# Shaping a minibinder against a cyclic nucleotide-binding domain

The target is a cyclic nucleotide-binding domain protein from Bdellovibrionota. Its site is mostly helical, with strand and loop residues alongside, and faces a 70-residue minibinder with two helices.

Target sequence: MAVLDKKQCADCPSKDMGIFCGLTFQEAMEVSSTTHTLKFKRGQSIFSQGNSPEGIYCIQSGNIKLTKTGQDGKETIIRIVTHGDVIGHRSLFTAQEFHGTATALDDVVVCFIDRNHVLKLINDKPSIALELINKLSRDMGVAEERSSSFHQKNVRERIAQLILELSDSHGVDLGNGEVQINLKLTREEMATMIGTANETLIRIISEYRKDGLIDQNGKLIVIKDRKELQKRADGVH

Starting binder sequence: MSFVKKKEKKLNKEEQEEFEKLLEEALEKYEEFFDNFGDEDEYEPFDEFMELLMKLAKLVDKAEEKSKKK

Predicted starting complex, target first:
Amino acid sequence: MAVLDKKQCADCPSKDMGIFCGLTFQEAMEVSSTTHTLKFKRGQSIFSQGNSPEGIYCIQSGNIKLTKTGQDGKETIIRIVTHGDVIGHRSLFTAQEFHGTATALDDVVVCFIDRNHVLKLINDKPSIALELINKLSRDMGVAEERSSSFHQKNVRERIAQLILELSDSHGVDLGNGEVQINLKLTREEMATMIGTANETLIRIISEYRKDGLIDQNGKLIVIKDRKELQKRADGVH
Amino acid sequence: MSFVKKKEKKLNKEEQEEFEKLLEEALEKYEEFFDNFGDEDEYEPFDEFMELLMKLAKLVDKAEEKSKKK
């Protein structure tokens, strides 16, 4: 665990500073003085299911998968979070064990703010808590859409939908009308999110490539025709 | 160094206690939503969370309105 610069969490230059949007310079300096920067490599846990939470983590860079392991030992991927997101918020008021595990998907930098300092900051500036709650509302909305998708969409449609969702969150415009999803998910991880066999996912991705909807750059998916991919996700074809 | 606040004013003590209570309730509904995701009626905690969000937003708006009075 390394502490690089407390100021980085609150003074992040990206337009999406998470819950710290709108802080004055003095407020940003106070937040920086109460945070600790932590680094993780792909596969390392930020926190684990069953552990006691002591604060929140604001993601400065990188990608994290949130998973839950059921009683049958099966892992479910709840969601993927990235810079500007906050995890571990269960620590604020419940003081209960984490119900899920946060695992780094690539090189991750997070800022940790202990419970007492977060509560003090929220007390001094309640709009920060409102920003947190708004982000959580968006998380719930995405999860609700996925649940609806399981009941309303077949596997092919769900694969198209997942690709579009990842493009919205991790898409990088290549400058030629194509968008690369800049997130290294294994096909196994994608299949788990879809609820399908790995072989089925691979076959349908190959079909979408043949149809000119997507391409691959190593593990990274490139969207070539978003409009047609959307039609596939909506069951129009 | 003395912390200089931006124009947003603090909630008074009673508003503060209400805000913290609503925030705790909202976080509990968020956790309940994901604890029950896919198993039972998952929409009830989502709707309750959204109601709590509205109440929290109103409290923040009320506090900002007070701070703008001269």

Every structure and outcome here is a model's prediction, plausible but untested by experiment. Each design is built on and compared with the baseline, the best design so far. Residues belong to the binder unless marked as the target's.

## The two helices

F19 in the first helix rests on target I122, P126 and A129, and L53 in the second on target I133. What does F19->Y/L53->R do?

Result: The pair is favored by the calculation and becomes the baseline. Y19 keeps its packing and hydrogen-bonds to the backbone of target I122 and P126. R53 still covers target I133, reaches S137 and hydrogen-bonds to N134. Adding polar groups without losing packing may explain the gain, though neither substitution is tested alone.

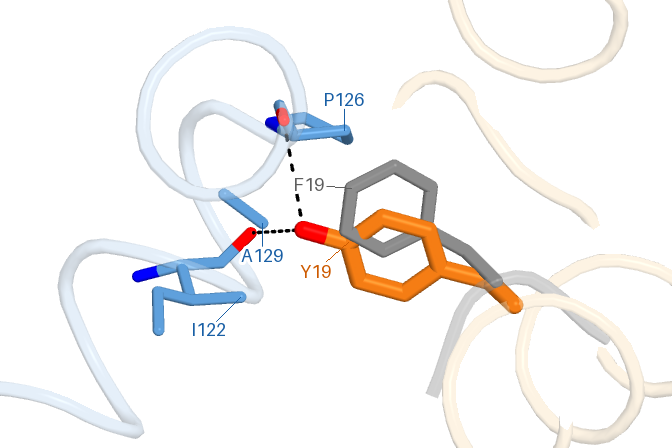
F19->Y beside target I122, P126 and A129, with the old side chain gray, the new one orange and target residues blue. Dashes in these pictures mark polar contacts in a single prediction; the text follows the consensus of the predictions, so the two can differ.

F33, in the first helix, lies against target M140, A143 and E144. How does the larger ring of F33->W fare?

Result: It is expected to hurt and is dropped. W33 hydrogen-bonds to target E144, but the binder shifts and D35 loses its salt bridge to target K68. The ring may be too bulky for the original seating.

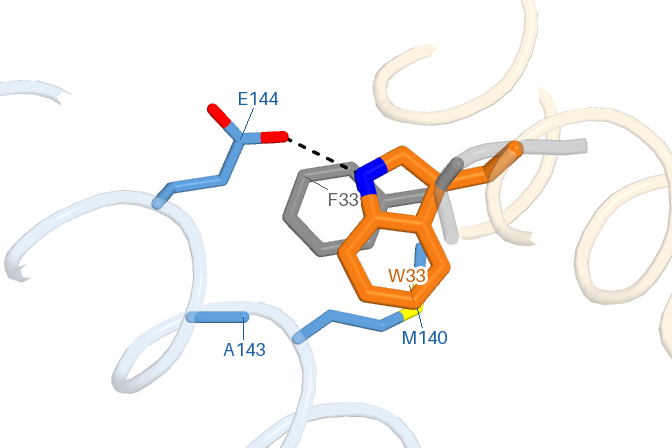
F33->W with target M140, A143 and E144.

E20, in the first helix, leans on target F93. What if E20->Y puts a ring there?

Result: The calculation is indifferent, so E20 stays. Tyrosine meets the same target residue and apparently adds little.

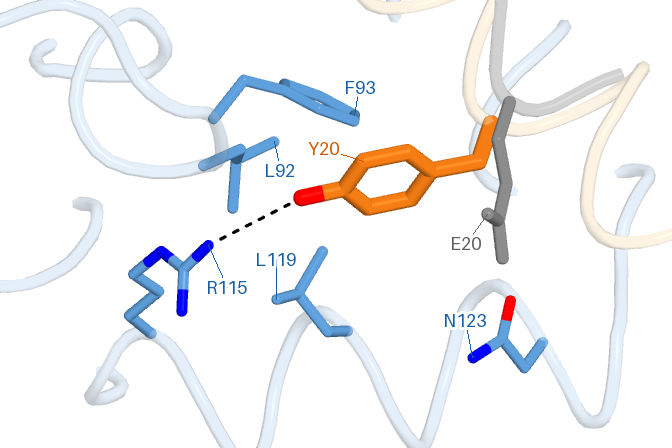
E20->Y among target L92, F93, R115, L119 and N123.

D35, in the first helix, forms a salt bridge with target K68 and a hydrogen bond with H99. F49, in the second, covers target I133, L136, S137 and M140. What follows from D35->Q/F49->G?

Result: This design is strongly disfavored and discarded, with no reliable placement on the target. Glycine removes a large hydrophobic surface and tends to loosen helices, while glutamine removes the charge. Either could be responsible.

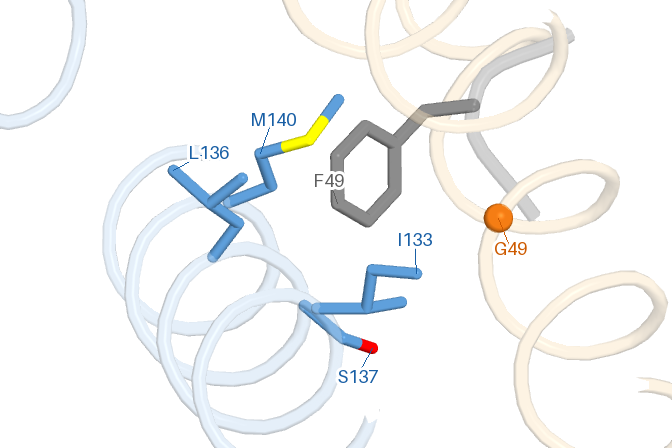
F49->G with target I133, L136, S137 and M140.

K29, in the first helix, only grazes target M140. Does K29->R matter?

Result: The prediction hardly moves, and K29 is kept. Arginine finds no lasting partner, although the G38 backbone gains a hydrogen bond to target S147.

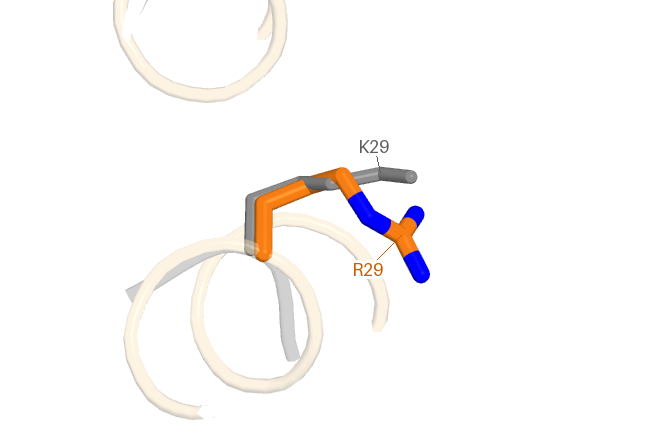
K29->R, with no target residue near enough to draw.

Q16, in the first helix, hydrogen-bonds to target N123, while R53 engages target I133, N134 and S137. How are the shorter side chains of Q16->S/R53->V received?

Result: They are expected to hurt badly and are rejected; the model cannot settle on a complex. Valine lacks arginine's reach and polar tip, and serine may fall short of target N123, but their effects cannot be separated.

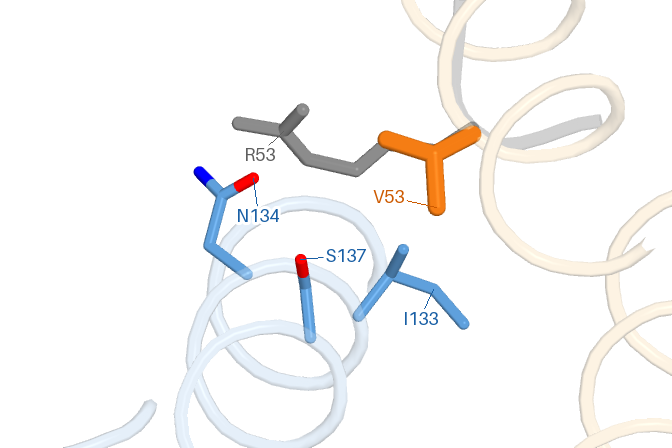
R53->V with target I133, N134 and S137.

## The loops and the helical face

V4 and K9, in the binder's opening loop, have no persistent target contacts. What comes of V4->Y/K9->H?

Result: The pair is neither favored nor disfavored, and the baseline stands. Y4 settles on target T24 and F25, and H9 brushes target P126. Contacts from a presumably flexible tail may be worth little.

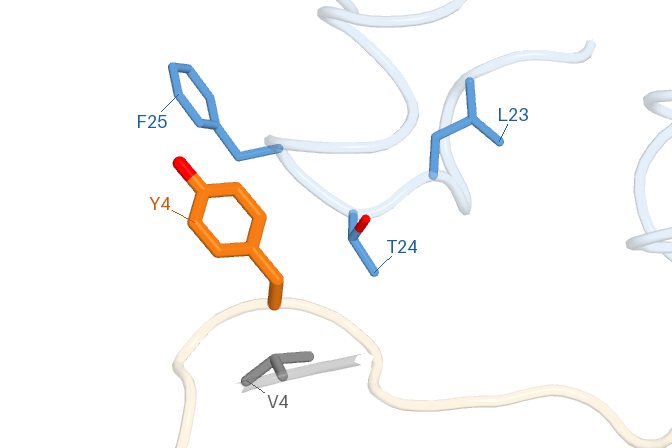
V4->Y near target L23, T24 and F25, with the old binder laid onto the new pose.

D39, in the loop between the helices, also lacks a regular partner. What about the longer acid of D39->E?

Result: No real change is expected, so D39 remains. Glutamate keeps the charge and likewise finds nothing to hold.

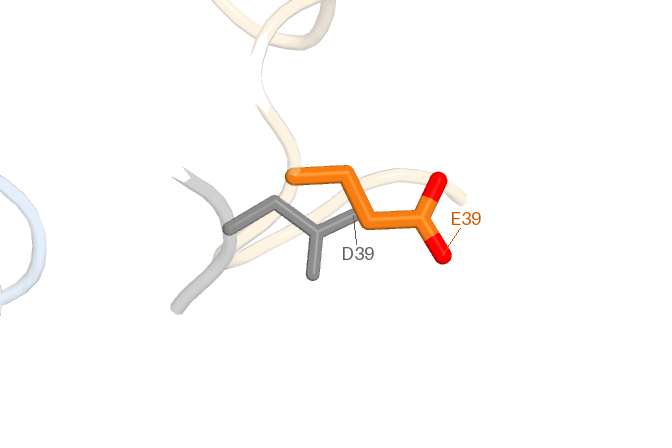
D39->E, with no target residue within drawing range.

L27, in the first helix, sits on target H89 and F93; D39 is unengaged; F49 spans target I133, L136, S137 and M140. How does L27->K/D39->Y/F49->V turn out?

Result: The calculation disfavors it heavily, yielding no trustworthy pose, and it is abandoned. A charge against target F93 and a smaller side chain at 49 could each spoil hydrophobic packing. The role of Y39 is unknown.

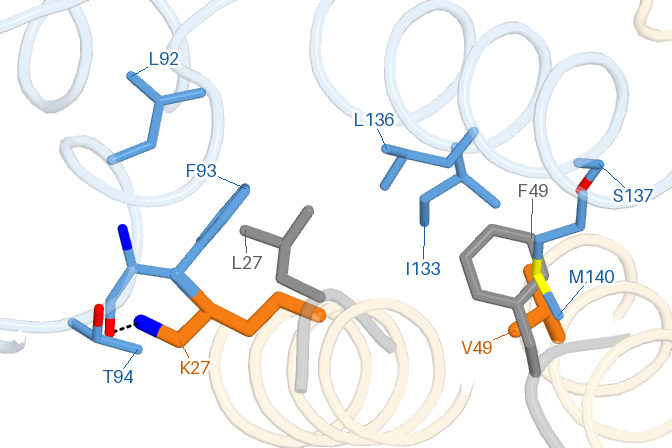
F49->V and L27->K with target L92, F93, T94, I133, L136, S137 and M140.

D39 still has no stable contact. What happens with the small, neutral side chain of D39->T?

Result: It is expected to help and joins the baseline. T39 merely skims target S147, the G38 backbone hydrogen-bonds to that serine, and Y43 leaves target E144. The same backbone bond appeared with K29->R without benefit, so the contacts do not explain the gain. Losing a negative charge, or altering the loop's preferred shape, might.

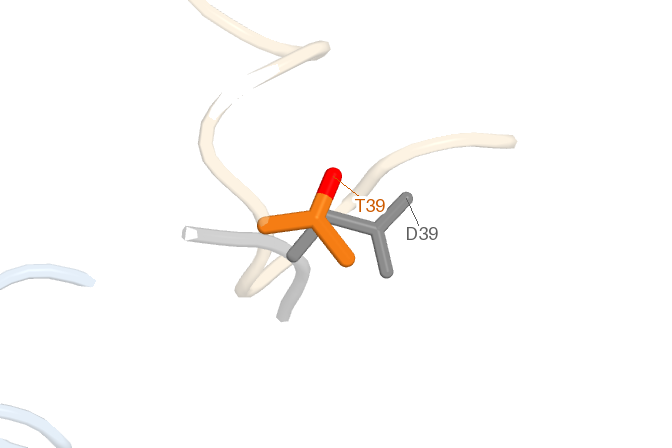
D39->T, with no target residue close enough to show.

## The surface from target I133 to F150

Y30, in the first helix, hydrogen-bonds to target R79 and nestles against H89, L136 and M140. What does the smaller polar side chain of Y30->N bring?

Result: Y30->N is sharply disfavored and not kept, leaving no dependable binding pose. Asparagine can hydrogen-bond, but probably cannot both fill the ring's space and reach target R79. Here a lone substitution shows how much the prediction depends on one position.

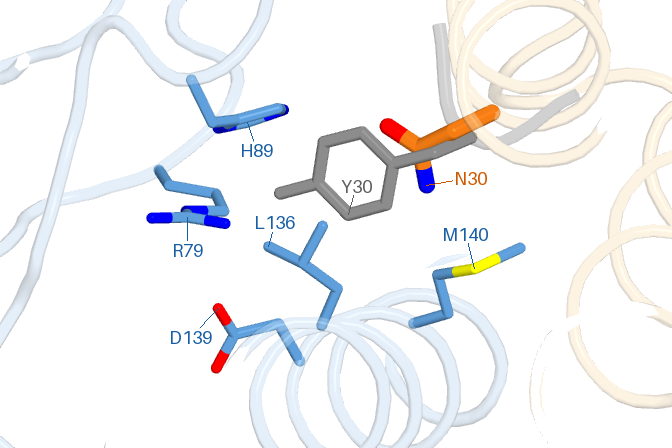
Y30->N laid onto the earlier design's pose, with target R79, H89, L136, D139 and M140.

F34, in the first helix, touches target I78 and A143. In the second, E42 hydrogen-bonds to target S147 near the like-charged E144, and V60 meets target P126 and L130. Where does F34->I/E42->D/V60->M lead?

Result: The calculation finds it about equal, and the baseline holds. I34 retains only target I78, D42 keeps its hydrogen bond without crowding target E144, and M60 adds target S127. Y30 loses its bond to target R79. Gains and losses may cancel.

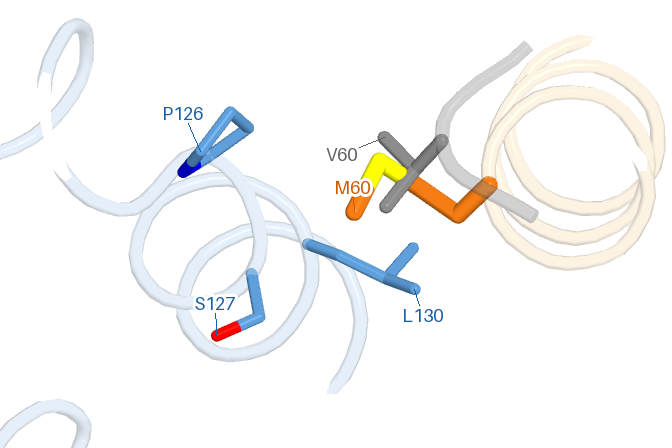
V60->M with target P126, S127 and L130.

In the first helix, L23 contacts target F93, A129 and I133, and E28 skirts target R90 and T94. In the connecting loop, F37 lies across target A143, R146, S147 and F150. What is the effect of L23->I/E28->D/F37->P?

Result: It is expected to hurt and is set aside. I23 keeps only target A129, D28 just brushes target F93, and P37 has no sustained contact. G38 also loses its bond to target S147. Thinner packing at 23 and 37, or a loop constrained by proline, could be the cause.

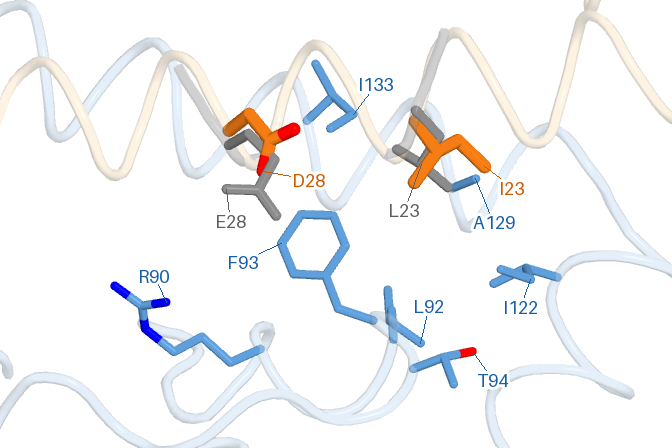
L23->I and E28->D with target R90, L92, F93, T94, I122, A129 and I133.

L23 and F37 hold those same contacts, and F46, in the second helix, rests on target M140 and E144. How does L23->I/F37->Y/F46->K compare?

Result: It should neither help nor hurt, and is not adopted. I23 keeps target F93 and A129. Y37 touches target A143 and hydrogen-bonds to its backbone, while K46 preserves its packing and forms a salt bridge with target E144. Isoleucine at 23 can thus be tolerated, hinting that P37 or D28 drove the previous loss, unless the new bonds mask a cost.

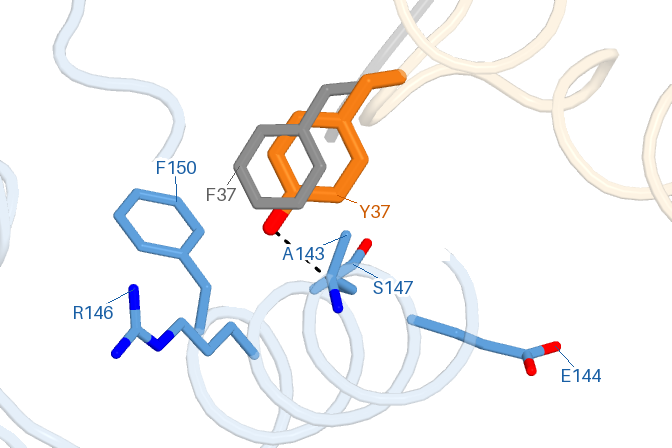
F37->Y with target A143, E144, R146, S147 and F150.

F49 covers target I133, L136, S137 and M140, and one helical turn along, R53 engages target I133, N134 and S137. What does the calculation make of F49->K/R53->Q?

Result: It strongly disfavors the pair, which gives no convincing complex and is discarded. Lysine would bring a charge onto a largely hydrophobic patch, and glutamine is shorter than arginine. Every design replacing F49 has fared this way, though each carried other substitutions.

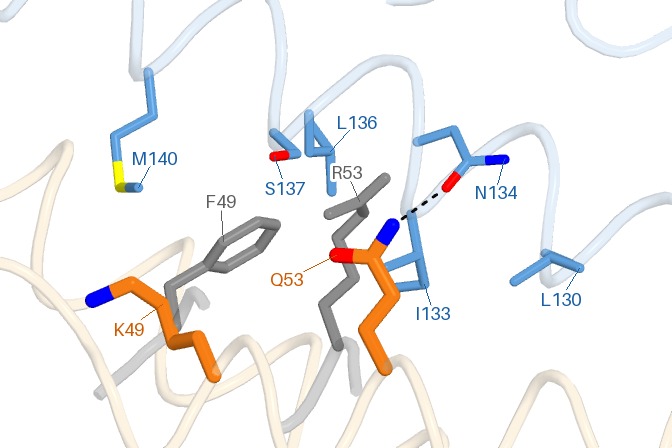
R53->Q and F49->K with target L130, I133, N134, L136, S137 and M140.

## Around target F93 and P126

Y19 lies on target I122, P126 and A129, with a hydrogen bond to the P126 backbone. L27 meets target H89 and F93, and A57, in the second helix, meets target L130. What about Y19->L/L27->I/A57->K?

Result: The calculation favors this design, and all three substitutions enter the baseline. L19 keeps the packing without the hydrogen bond, I27 additionally reaches target R90, and K57 stays on target L130. Y30 gains a bond to target D139, while Q16 loses its bond to target N123. A better hydrophobic fit is plausible, but no single substitution can be credited. The hydroxyl at 19 is evidently dispensable here.

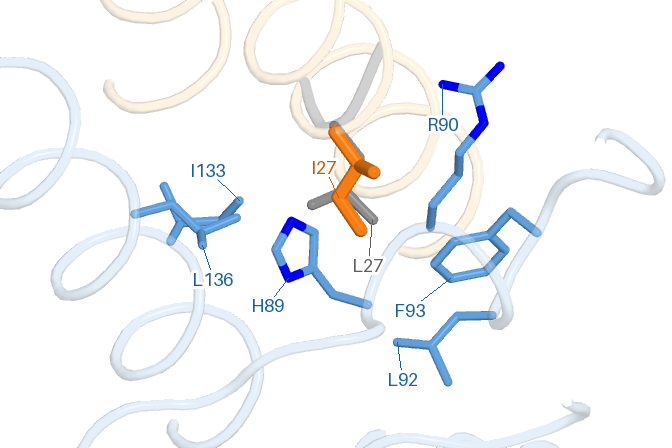
L27->I with target H89, R90, L92, F93, I133 and L136.

K7, in the opening loop, has no consistent partner, and Q16 leans on target N123. What does K7->M/Q16->R change?

Result: The outlook is much the same, so neither is retained. M7 finds target E27, D124 and K125, and R16 stays on target N123. Again, extra tail contacts bring no evident reward.

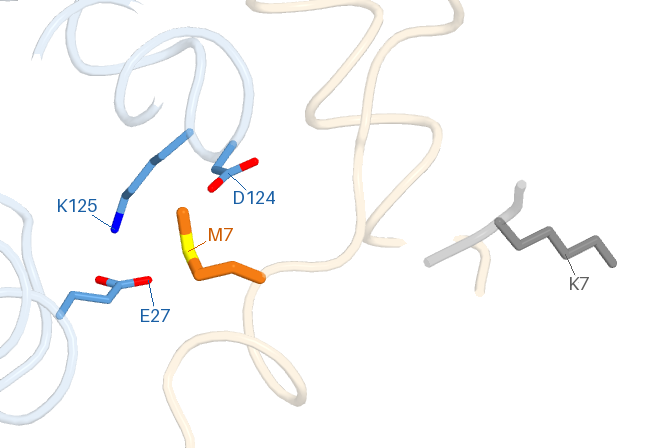
K7->M near target E27, D124 and K125, with the old binder laid onto the new pose.

Q16 touches target N123, and E24, further along the first helix, touches target F93. How does Q16->L/E24->K fare?

Result: The calculation has no preference, and the baseline is unchanged. Both new side chains keep the same partners, suggesting that their carbon chains matter more than polarity or charge.

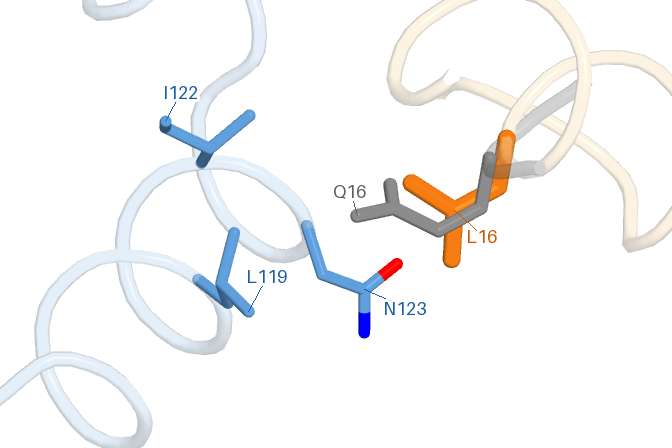
Q16->L with target L119, I122 and N123.

## The whole interface

The best design carries F19->L/L27->I/D39->T/L53->R/A57->K. The calculation favors it far above the start and places it on the target with confidence.

Final binder sequence: MSFVKKKEKKLNKEEQEELEKLLEEAIEKYEEFFDNFGTEDEYEPFDEFMELRMKLKKLVDKAEEKSKKK

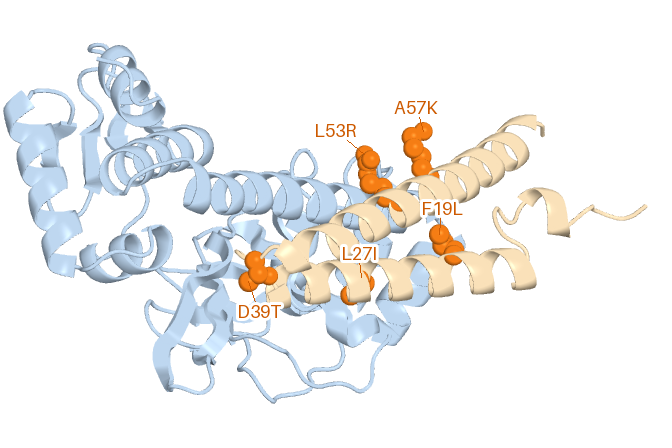
The final complex, with the target pale blue, the binder pale orange and side chains that differ from the start as orange spheres.

The predictions favor broad hydrophobic coverage with well-placed polar groups. The clearest case is Y30, whose ring lies against target H89, L136 and M140 while it hydrogen-bonds to R79 and D139. F49, over target I133, L136 and M140, also appears to need a large hydrophobe, and position 53 a long side chain such as arginine that covers target I133 and reaches N134. Both inferences rest on combined substitutions.

Around these, the favored design has aliphatic residues at 19, 23 and 27 against target P126, I133 and F93, phenylalanine at 33, a ring at 37 by target A143, and D35 paired with target K68. At 39, threonine is preferred to either acid. Positions 16, 20, 24, 29 and the tail accept some variation without predicted gain.

The predictions argue against asparagine at 30 and tryptophan at 33. Less certainly, they warn against shrinking 49 or 53, putting charge at 27 or 49, and placing proline at 37.